# Antibody mutations against a putative pterin-4-alpha-carbinolamine dehydratase

The target is a putative bacterial pterin-4-alpha-carbinolamine dehydratase: MSNTPEGWQQRDNALHREFDFADFSAAFAFMTRVAMLAERHGHHPDWSNSWNRVRISLCSHDAGGVVTQRDIDLAHDISALLDAAS

The starting antibody Fv, numbered sequentially along each chain, is: VH: EVQLVESGGNLVQPGGSLRLSCEVSGFTVSDYWMSWVRQAPGQGLEWLSIIFLSGVADYAESVKDRFTISRPDSKNTLYLQMNSLRAEDTGTYFCARTHLGQLLYMDVWGQGTTVTVSS VL: DIQMTQSPSSLSASVGDRVTITCQASQDVLGFLNWYQQKPGKAPKLLIYGASNLHTGVSSKFSGSGSGTHFTLTISSLQPEDIATYYCQQDFSLYYSFGGGTKVEIK

Co-folded model of the target and the binder:
């Protein structure tokens, strides 16, 4: 899919990405940032966390359960939180 | 060298409009989150707006619906369109770049441009 | 919105004094608190990020501490070049907000 943001996979009408961190504290800090970013976008993920791993799925439920530009925008901005310099 | 230079500040009447520019060098403006911050004379700093990598933007309640942040492709410049200006919008306007990662501090600031709203 | 309250609003101290400025958030911001220095007529400059991390090129006379709702900035030995207004700023909510500032002067 040429319109899929780098690092994300499009399947089952959603964008998916899995993130691994050093420990739970790092994973939770990331989730805190994603939550705040979702609030600014007015668009929220389906997600889960298990210890150091965060799984995020993005789709637009109000558009019939498909990927829209809102999902792509949020995926893009979530990926920006992974700056290696941080 | 990384640099931000604001321009476009002027004297305007209440109800008027003004467009501020922030010319960016040393990095691509669309590779970072960018913000506008203002400072009324003798007062503190007030965050106004942010634009994310995606182009999604958000605003402080005090300027929502009157101000628009934008970052047109090909110009490497951040803009703030200010409409329906009021006396309380008088101040120095700074653009700032946000470091990306889990710590989201504003690491580079411009020197500011002054807006005066007066009859 | 998260309100940031700084105290004192101004202070005057002697060269060599240890200066402490406090910042209080209206709700928990974890460690997402930054400190900026603004000299008269100049743009703000980042000093401390993430409550306690010294920004590159900033003198180690500056230090930050705190978490949750209470934070401090310390200047270990005040010098004339430290005359400025200091601002705290939370980046937790991404509706960034600044404290009211603390103006530091030399007696």

All structures and binding effects here are predicted by computer, not measured in a laboratory.

## The heavy-chain loops and their light-chain neighbors

Heavy W33 rests on target L37 and L81, while heavy H99 has no steady contact. True or false: the mutant with heavy W33→F and H99→K binds less tightly than its parent, the starting design?

False; it is predicted to bind more tightly and becomes the parent. Heavy F33 now meets target A80, and heavy K99 only grazes target S86. The smaller ring may fit more comfortably, but neither mutation can be credited alone.

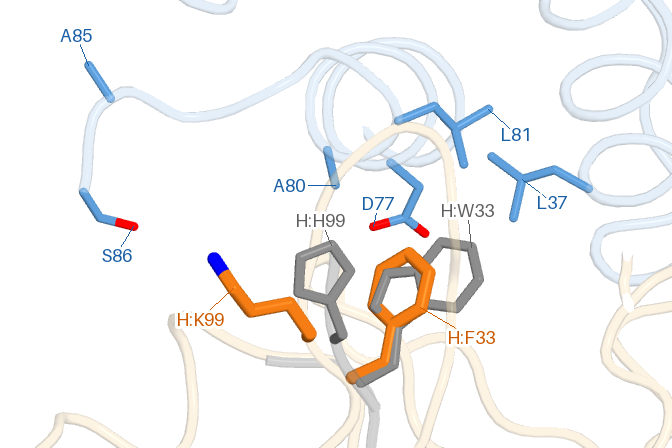
Heavy W33→F and H99→K near target L37, A80, L81 and S86, with old side chains gray, new ones orange and target residues blue. Each close-up shows one of several predicted models, with close polar atoms joined by dashes; some don't hold up in repeat predictions, and the text doesn't count them.

Heavy F52 lies against target L37, R40, H41 and D77, and heavy L104 against target R33. Do heavy F52→K and L104→Y make the antibody stickier?

No, far less sticky by prediction, and no reliable binding arrangement emerges. Lysine may be a poor substitute for a broad ring, especially beside the positive target R40, though the tyrosine could also be responsible.

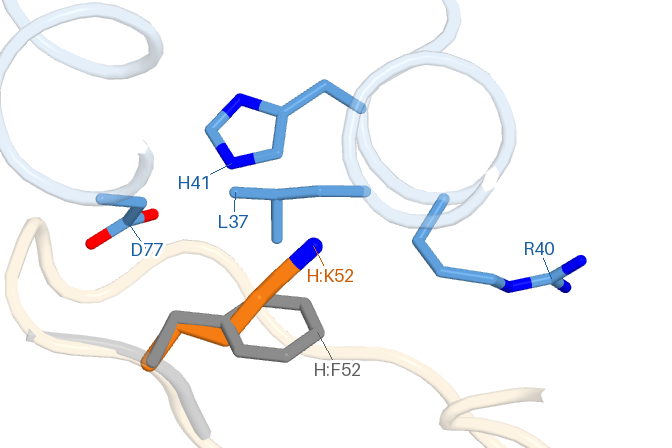
Heavy F52→K, overlaid on the parent's pose, with target L37, R40, H41 and D77.

Heavy D58 forms a salt bridge with target R40, and heavy L103 brushes target R33. Do heavy D58→R and L103→G compromise binding?

Yes, predicted binding is badly compromised, and the antibody's placement becomes uncertain. The charge reversal probably turns attraction to target R40 into repulsion, and glycine may also loosen CDR-H3.

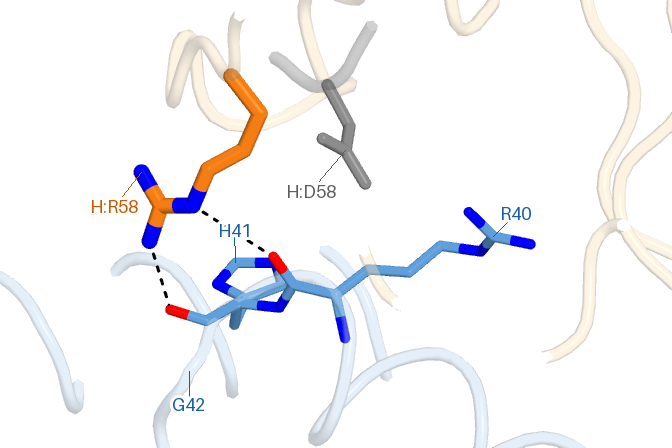
Heavy D58→R beside target R40, H41 and G42.

Heavy S54 touches target D73 and hydrogen-bonds to target D77 through both backbone and side chain. Light L94 sits on target L37 and R40. Do heavy S54→P and light L94→I leave binding better or worse?

Much worse, the prediction says, with no dependable structure for the complex. Proline has neither a backbone NH nor a hydroxyl to offer target D77, which is a plausible cause. The isoleucine's share is unknown.

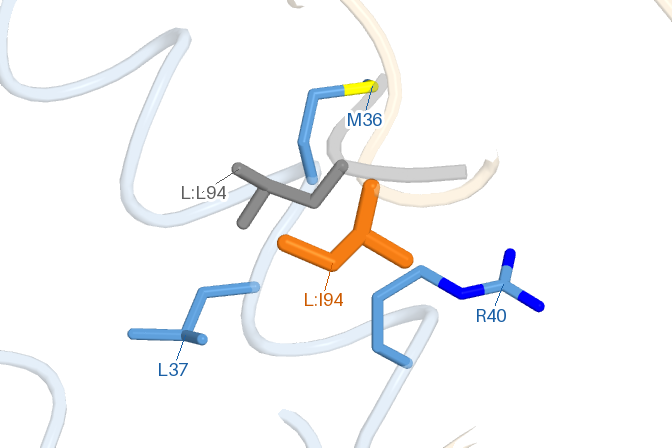
Light L94→I, superimposed on the parent's pose, with target M36, L37 and R40.

Heavy F52 covers the patch around target L37, and heavy G101 makes a backbone-to-backbone hydrogen bond with target A80. Could heavy F52→I and G101→S give a tighter hold?

No, the modelled hold is far looser, and the complex cannot be placed with confidence. Isoleucine keeps the greasiness but lacks the flat ring, while serine may disturb a backbone shape that glycine adopts easily.

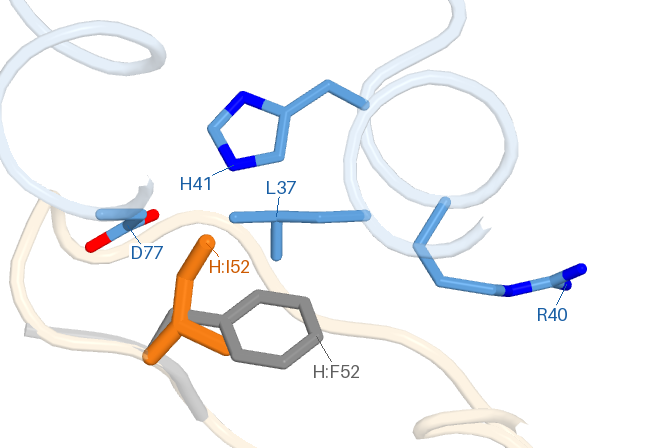
Heavy F52→I, laid onto the parent's pose, with target L37, R40, H41 and D77.

Heavy S54 and G101 hydrogen-bond to target D77 and A80, respectively. True or false: the mutant with heavy S54→H and G101→L binds less tightly than the parent?

True, it is predicted to bind far less tightly, with no trustworthy pose. Both mutations add bulk where the backbones approach closely, so crowding at either site could be the reason.

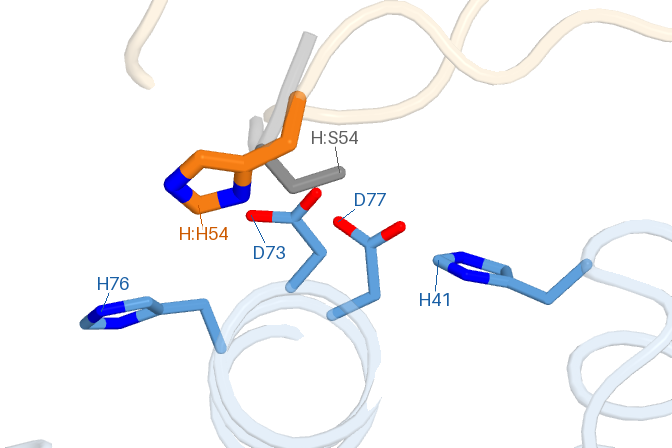
Heavy S54→H among target H41, D73, H76 and D77.

Heavy Q102 hydrogen-bonds through its backbone to target R33, and light S93 just reaches target M36 and R40. Do heavy Q102→P and light S93→D make the antibody stickier?

Yes, it is predicted to be stickier, and this mutant becomes the parent. Heavy P102 keeps the backbone bond, and light D93 remains marginal. Light Y95 gains a hydrogen bond to target R40, while light F92 loses one to target R33. Proline may steady the loop and aspartate may complement the nearby arginine, but the contacts do not settle it.

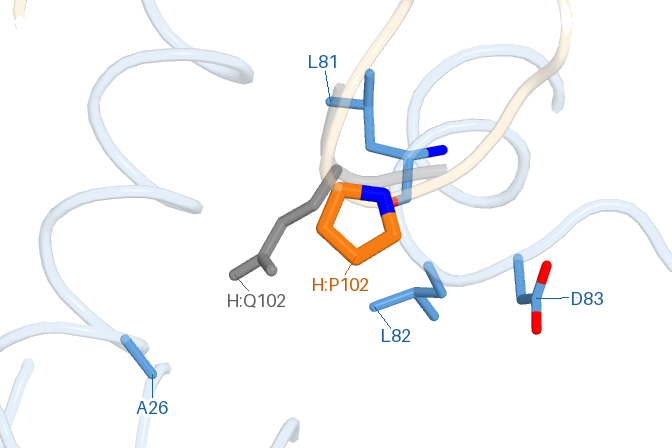
Heavy Q102→P near target A26, L81, L82 and D83.

## Around target H76, D77 and A80

Heavy L53 and L100 both lean on target A80, and the backbone of heavy L53 bonds to target D77. Do heavy L53→A and L100→T compromise binding?

No, predicted binding is about intact, and the parent stays. Heavy A53 retains the backbone bond, while heavy T100 only skims target A80 and D83. Small contacts appear elsewhere, including light L94 on target M36. The two leucine side chains therefore seem dispensable.

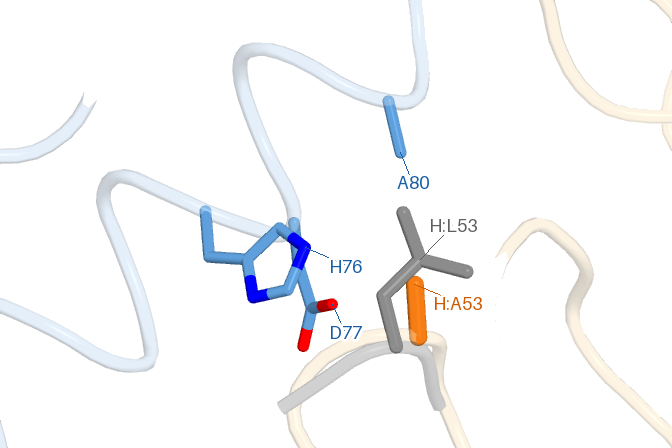
Heavy L53→A beside target H76, D77 and A80.

Heavy S54 bonds to target D77, and the backbone of heavy P102 to target R33. Do heavy S54→Y and P102→I leave binding better or worse?

Neither; computed binding looks about equal, so the parent is kept. Heavy Y54 gives up the bonds to target D77 but lies against target D73 and H76. Heavy I102 keeps its backbone bond and reaches target F30. New packing may offset the lost bonds, so neither serine nor small size is strictly required at heavy 54.

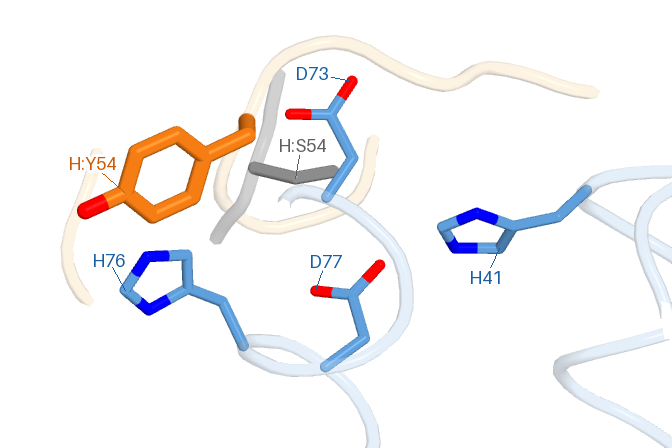
Heavy S54→Y with target H41, D73, H76 and D77.

Heavy L53 contacts target D77 and A80, while light Y95 both rests on and hydrogen-bonds to target R40. Could heavy L53→F and light Y95→N give a tighter hold?

No, a far looser hold is predicted. Heavy F53 keeps its contacts and adds target H76, but light N95 hardly reaches target R40. The shorter side chain at light 95 is the likelier cause, though the new ring is not cleared.

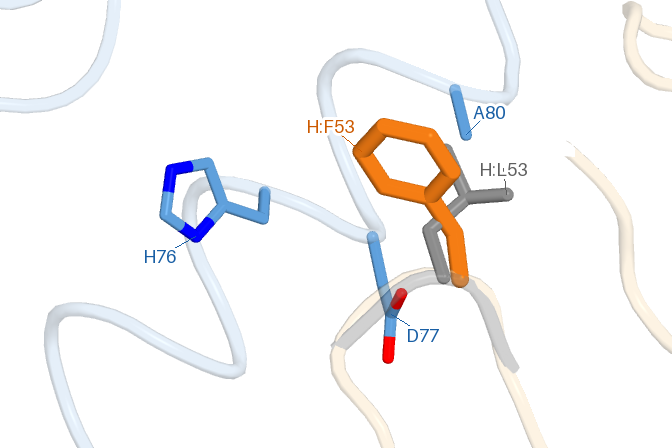
Heavy L53→F against target H76, D77 and A80.

Heavy Y32 makes no lasting contact, whereas heavy S54 engages target D73 and D77. True or false: the mutant with heavy Y32→H and S54→I binds less tightly than the parent?

True; predicted binding falls sharply, and no convincing complex forms. Isoleucine removes the hydroxyl and may be unable to compensate as tyrosine seemed to. The histidine could also alter CDR-H1 indirectly.

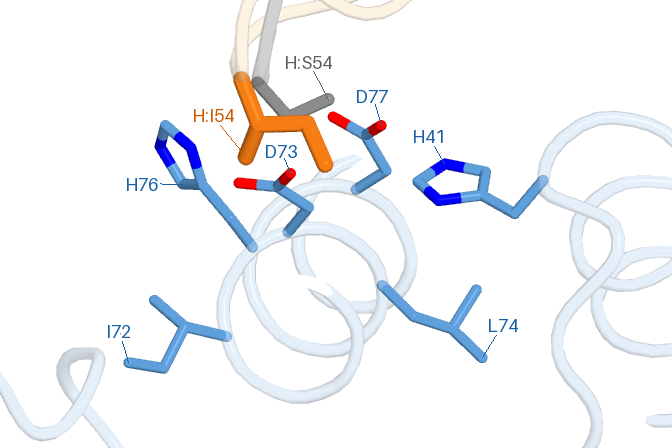
Heavy S54→I, placed on the parent's pose, with target H41, D73, H76 and D77.

## The surfaces facing target R33 and R40

Heavy V56 nestles against target H41 and D73. Light D91 holds target R33 with a salt bridge and a backbone hydrogen bond. Do heavy V56→H and light D91→Y make the antibody stickier?

No, it is expected to be much less sticky. Heavy H56 still touches target H41 and bonds to the backbone of target R40. However, light Y91 has no steady contact, and heavy L104 slips off target R33. Losing that arginine's partners probably outweighs the new bond.

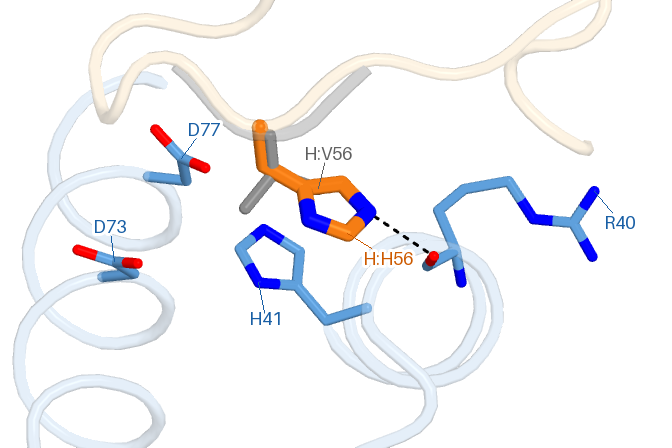
Heavy V56→H near target R40, H41, D73 and D77.

Heavy L53 and S54 both hydrogen-bond to target D77 through their backbones, and heavy S54 adds its hydroxyl. Do heavy L53→I and S54→T compromise binding?

Yes, severely in the prediction, which yields no reliable pose. These swaps look conservative, but both put a branch next to the backbone, which may distort this part of CDR-H2.

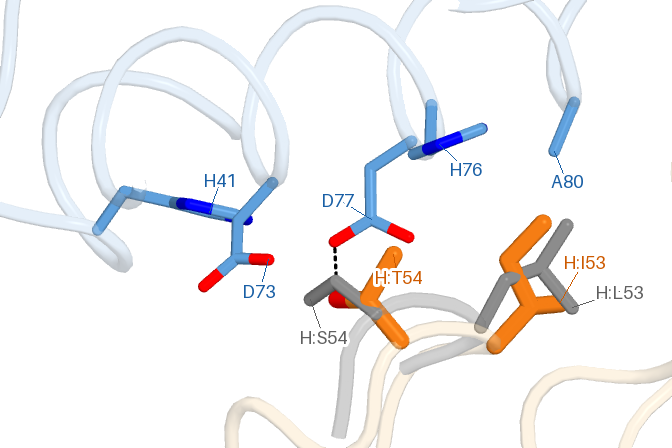
Heavy L53→I and S54→T with target D73, H76, D77 and A80.

Heavy G101 bonds to the backbone of target A80, and heavy L104 rests on target R33. Do heavy G101→W and L104→W leave binding better or worse?

Far worse, as modelled. Heavy W101 spreads over target F21, L81, L82 and A85 but loses the backbone bond, while heavy W104 touches target R33 and L81. The extra contact may come at the cost of a strained loop. Every replacement of this glycine has fared badly, though always alongside another mutation.

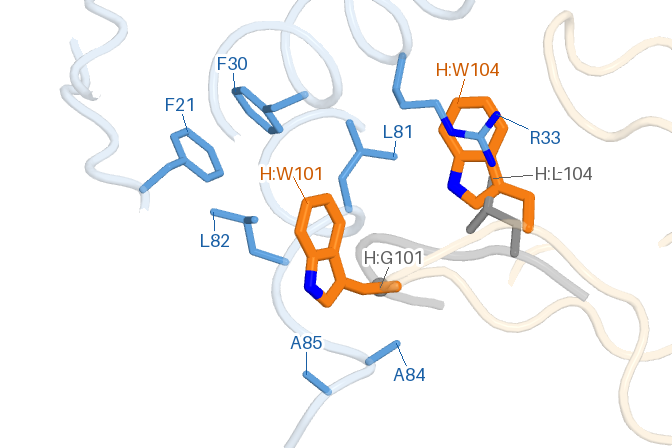
Heavy G101→W and L104→W among target F21, R33, L81, L82 and A85.

Heavy Y32 has no regular partner on the target, while heavy F52 spans target L37, R40 and D77. Could heavy Y32→H and F52→V give a tighter hold?

No, the computed hold is much looser. Heavy H32 still makes no steady contact, and heavy V52 reaches only target D77. Heavy V56 also leaves target D73, and light Y95 loses its bond to target R40. Valine seems too small to replace the ring, although heavy Y32→H has now appeared in two poor mutants.

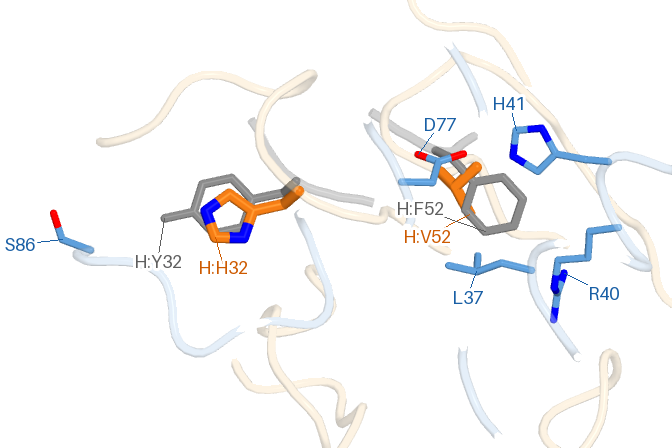
Heavy F52→V and Y32→H with target L37, R40, D77 and S86.

The backbone of heavy P102 bonds to target R33, and light Y95 packs and hydrogen-bonds with target R40. True or false: the mutant with heavy P102→F and light Y95→R binds less tightly than the parent?

False; tighter binding is predicted, making it the new parent. Heavy F102 lies on target A29 and R33, keeps the old bond and adds backbone bonds to target L81 and D83. Light R95 still packs against target R40, despite their like charges. The gain plausibly comes from the phenylalanine, but it is not tested alone.

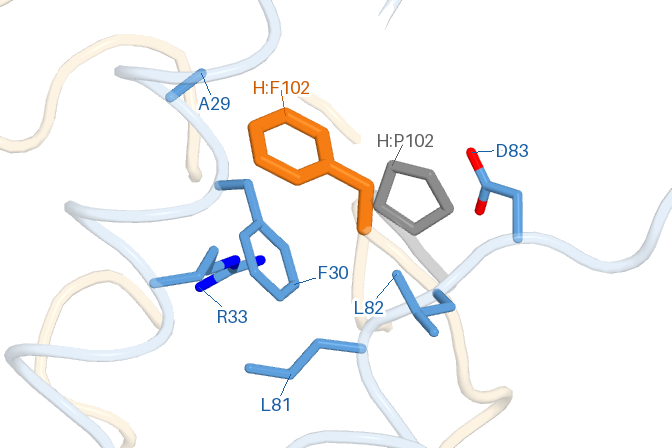
Heavy P102→F among target A29, F30, R33, L81 and D83.

Heavy L53 contacts target D77 and A80, and light D91 pairs with the charge of target R33. Do heavy L53→V and light D91→S make the antibody stickier?

No, predictions make it less sticky. Heavy V53 keeps both contacts, and light S91 keeps the backbone bond but loses the salt bridge. The bonds from heavy G101 to target A80 and heavy F102 to target D83 also disappear. The missing charge is the likelier explanation.

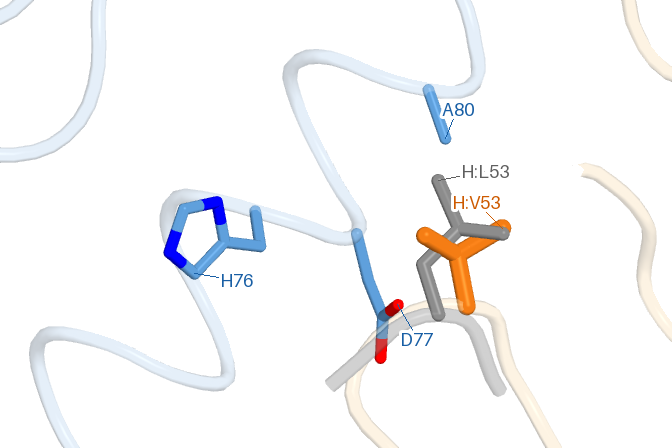
Heavy L53→V beside target H76, D77 and A80.

Heavy F33 sits on target A80, and light R95 lies along target R40. Do heavy F33→Y and light R95→H compromise binding?

Yes, modelled binding is heavily compromised. Light H95 packs against and hydrogen-bonds to target R40, but heavy Y33 only brushes target L37, D77, A80 and L81. Heavy L100 and G101 lose target A80, and heavy F102 loses target D83. The added hydroxyl may displace CDR-H3, though the histidine could contribute.

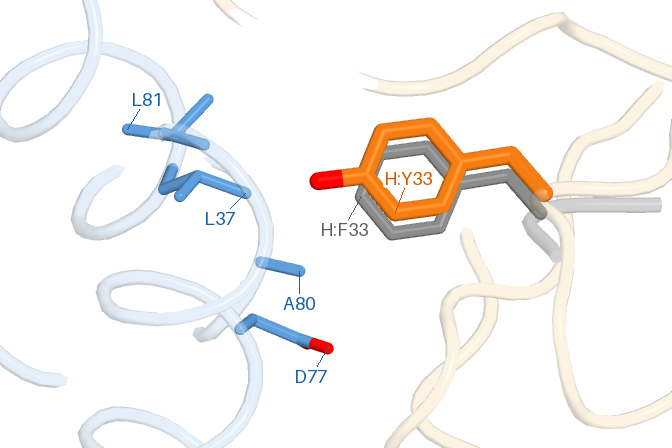
Heavy F33→Y near target L37, D77, A80 and L81.

## The interface as a whole

The best design carries heavy W33→F, H99→K and Q102→F (by way of proline), plus light S93→D and Y95→R. It is predicted to bind far better than the start, with a confidently modelled interface.

Its sequence is: VH: EVQLVESGGNLVQPGGSLRLSCEVSGFTVSDYFMSWVRQAPGQGLEWLSIIFLSGVADYAESVKDRFTISRPDSKNTLYLQMNSLRAEDTGTYFCARTKLGFLLYMDVWGQGTTVTVSS VL: DIQMTQSPSSLSASVGDRVTITCQASQDVLGFLNWYQQKPGKAPKLLIYGASNLHTGVSSKFSGSGSGTHFTLTISSLQPEDIATYYCQQDFDLRYSFGGGTKVEIK

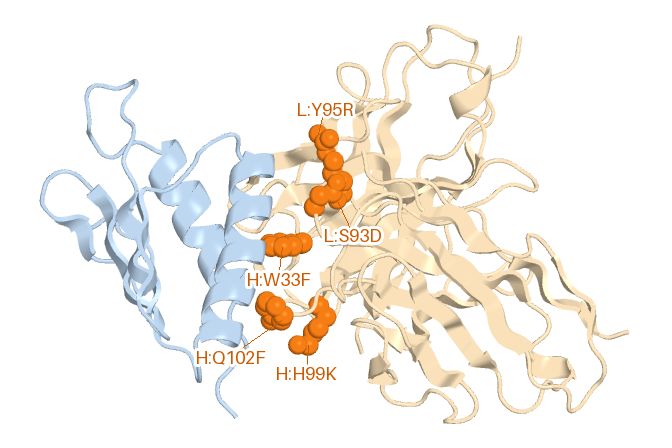
The whole final complex, with the target pale blue, the antibody pale orange and side chains that differ from the start as orange spheres.

What does this target want from a binder? Since the mutations come in pairs, preferences at single positions are inferences.

The predictions favor an acidic partner for each of two target arginines: light D91 for R33 and heavy D58 for R40. They favor phenylalanine at heavy 52 over target L37, R40 and D77, at heavy 33 against target A80, and at heavy 102 beside target A29 and R33. Light 95 seems to need enough reach to lie along target R40, as tyrosine and arginine do.

They also favor preserving backbone hydrogen bonds, from heavy 53 and 54 to target D77 and from a glycine at heavy 101 to target A80. Serine suits heavy 54, with tyrosine tolerated in one pairing, while heavy 53 and 100 can take smaller side chains.

The predictions argue against removing either acidic partner, losing the ring at heavy 52, enlarging heavy 101 or 104, or adding a hydroxyl at heavy 33. They also disfavor proline or histidine at heavy 54, and side chains that branch next to the backbone at heavy 53 or 54.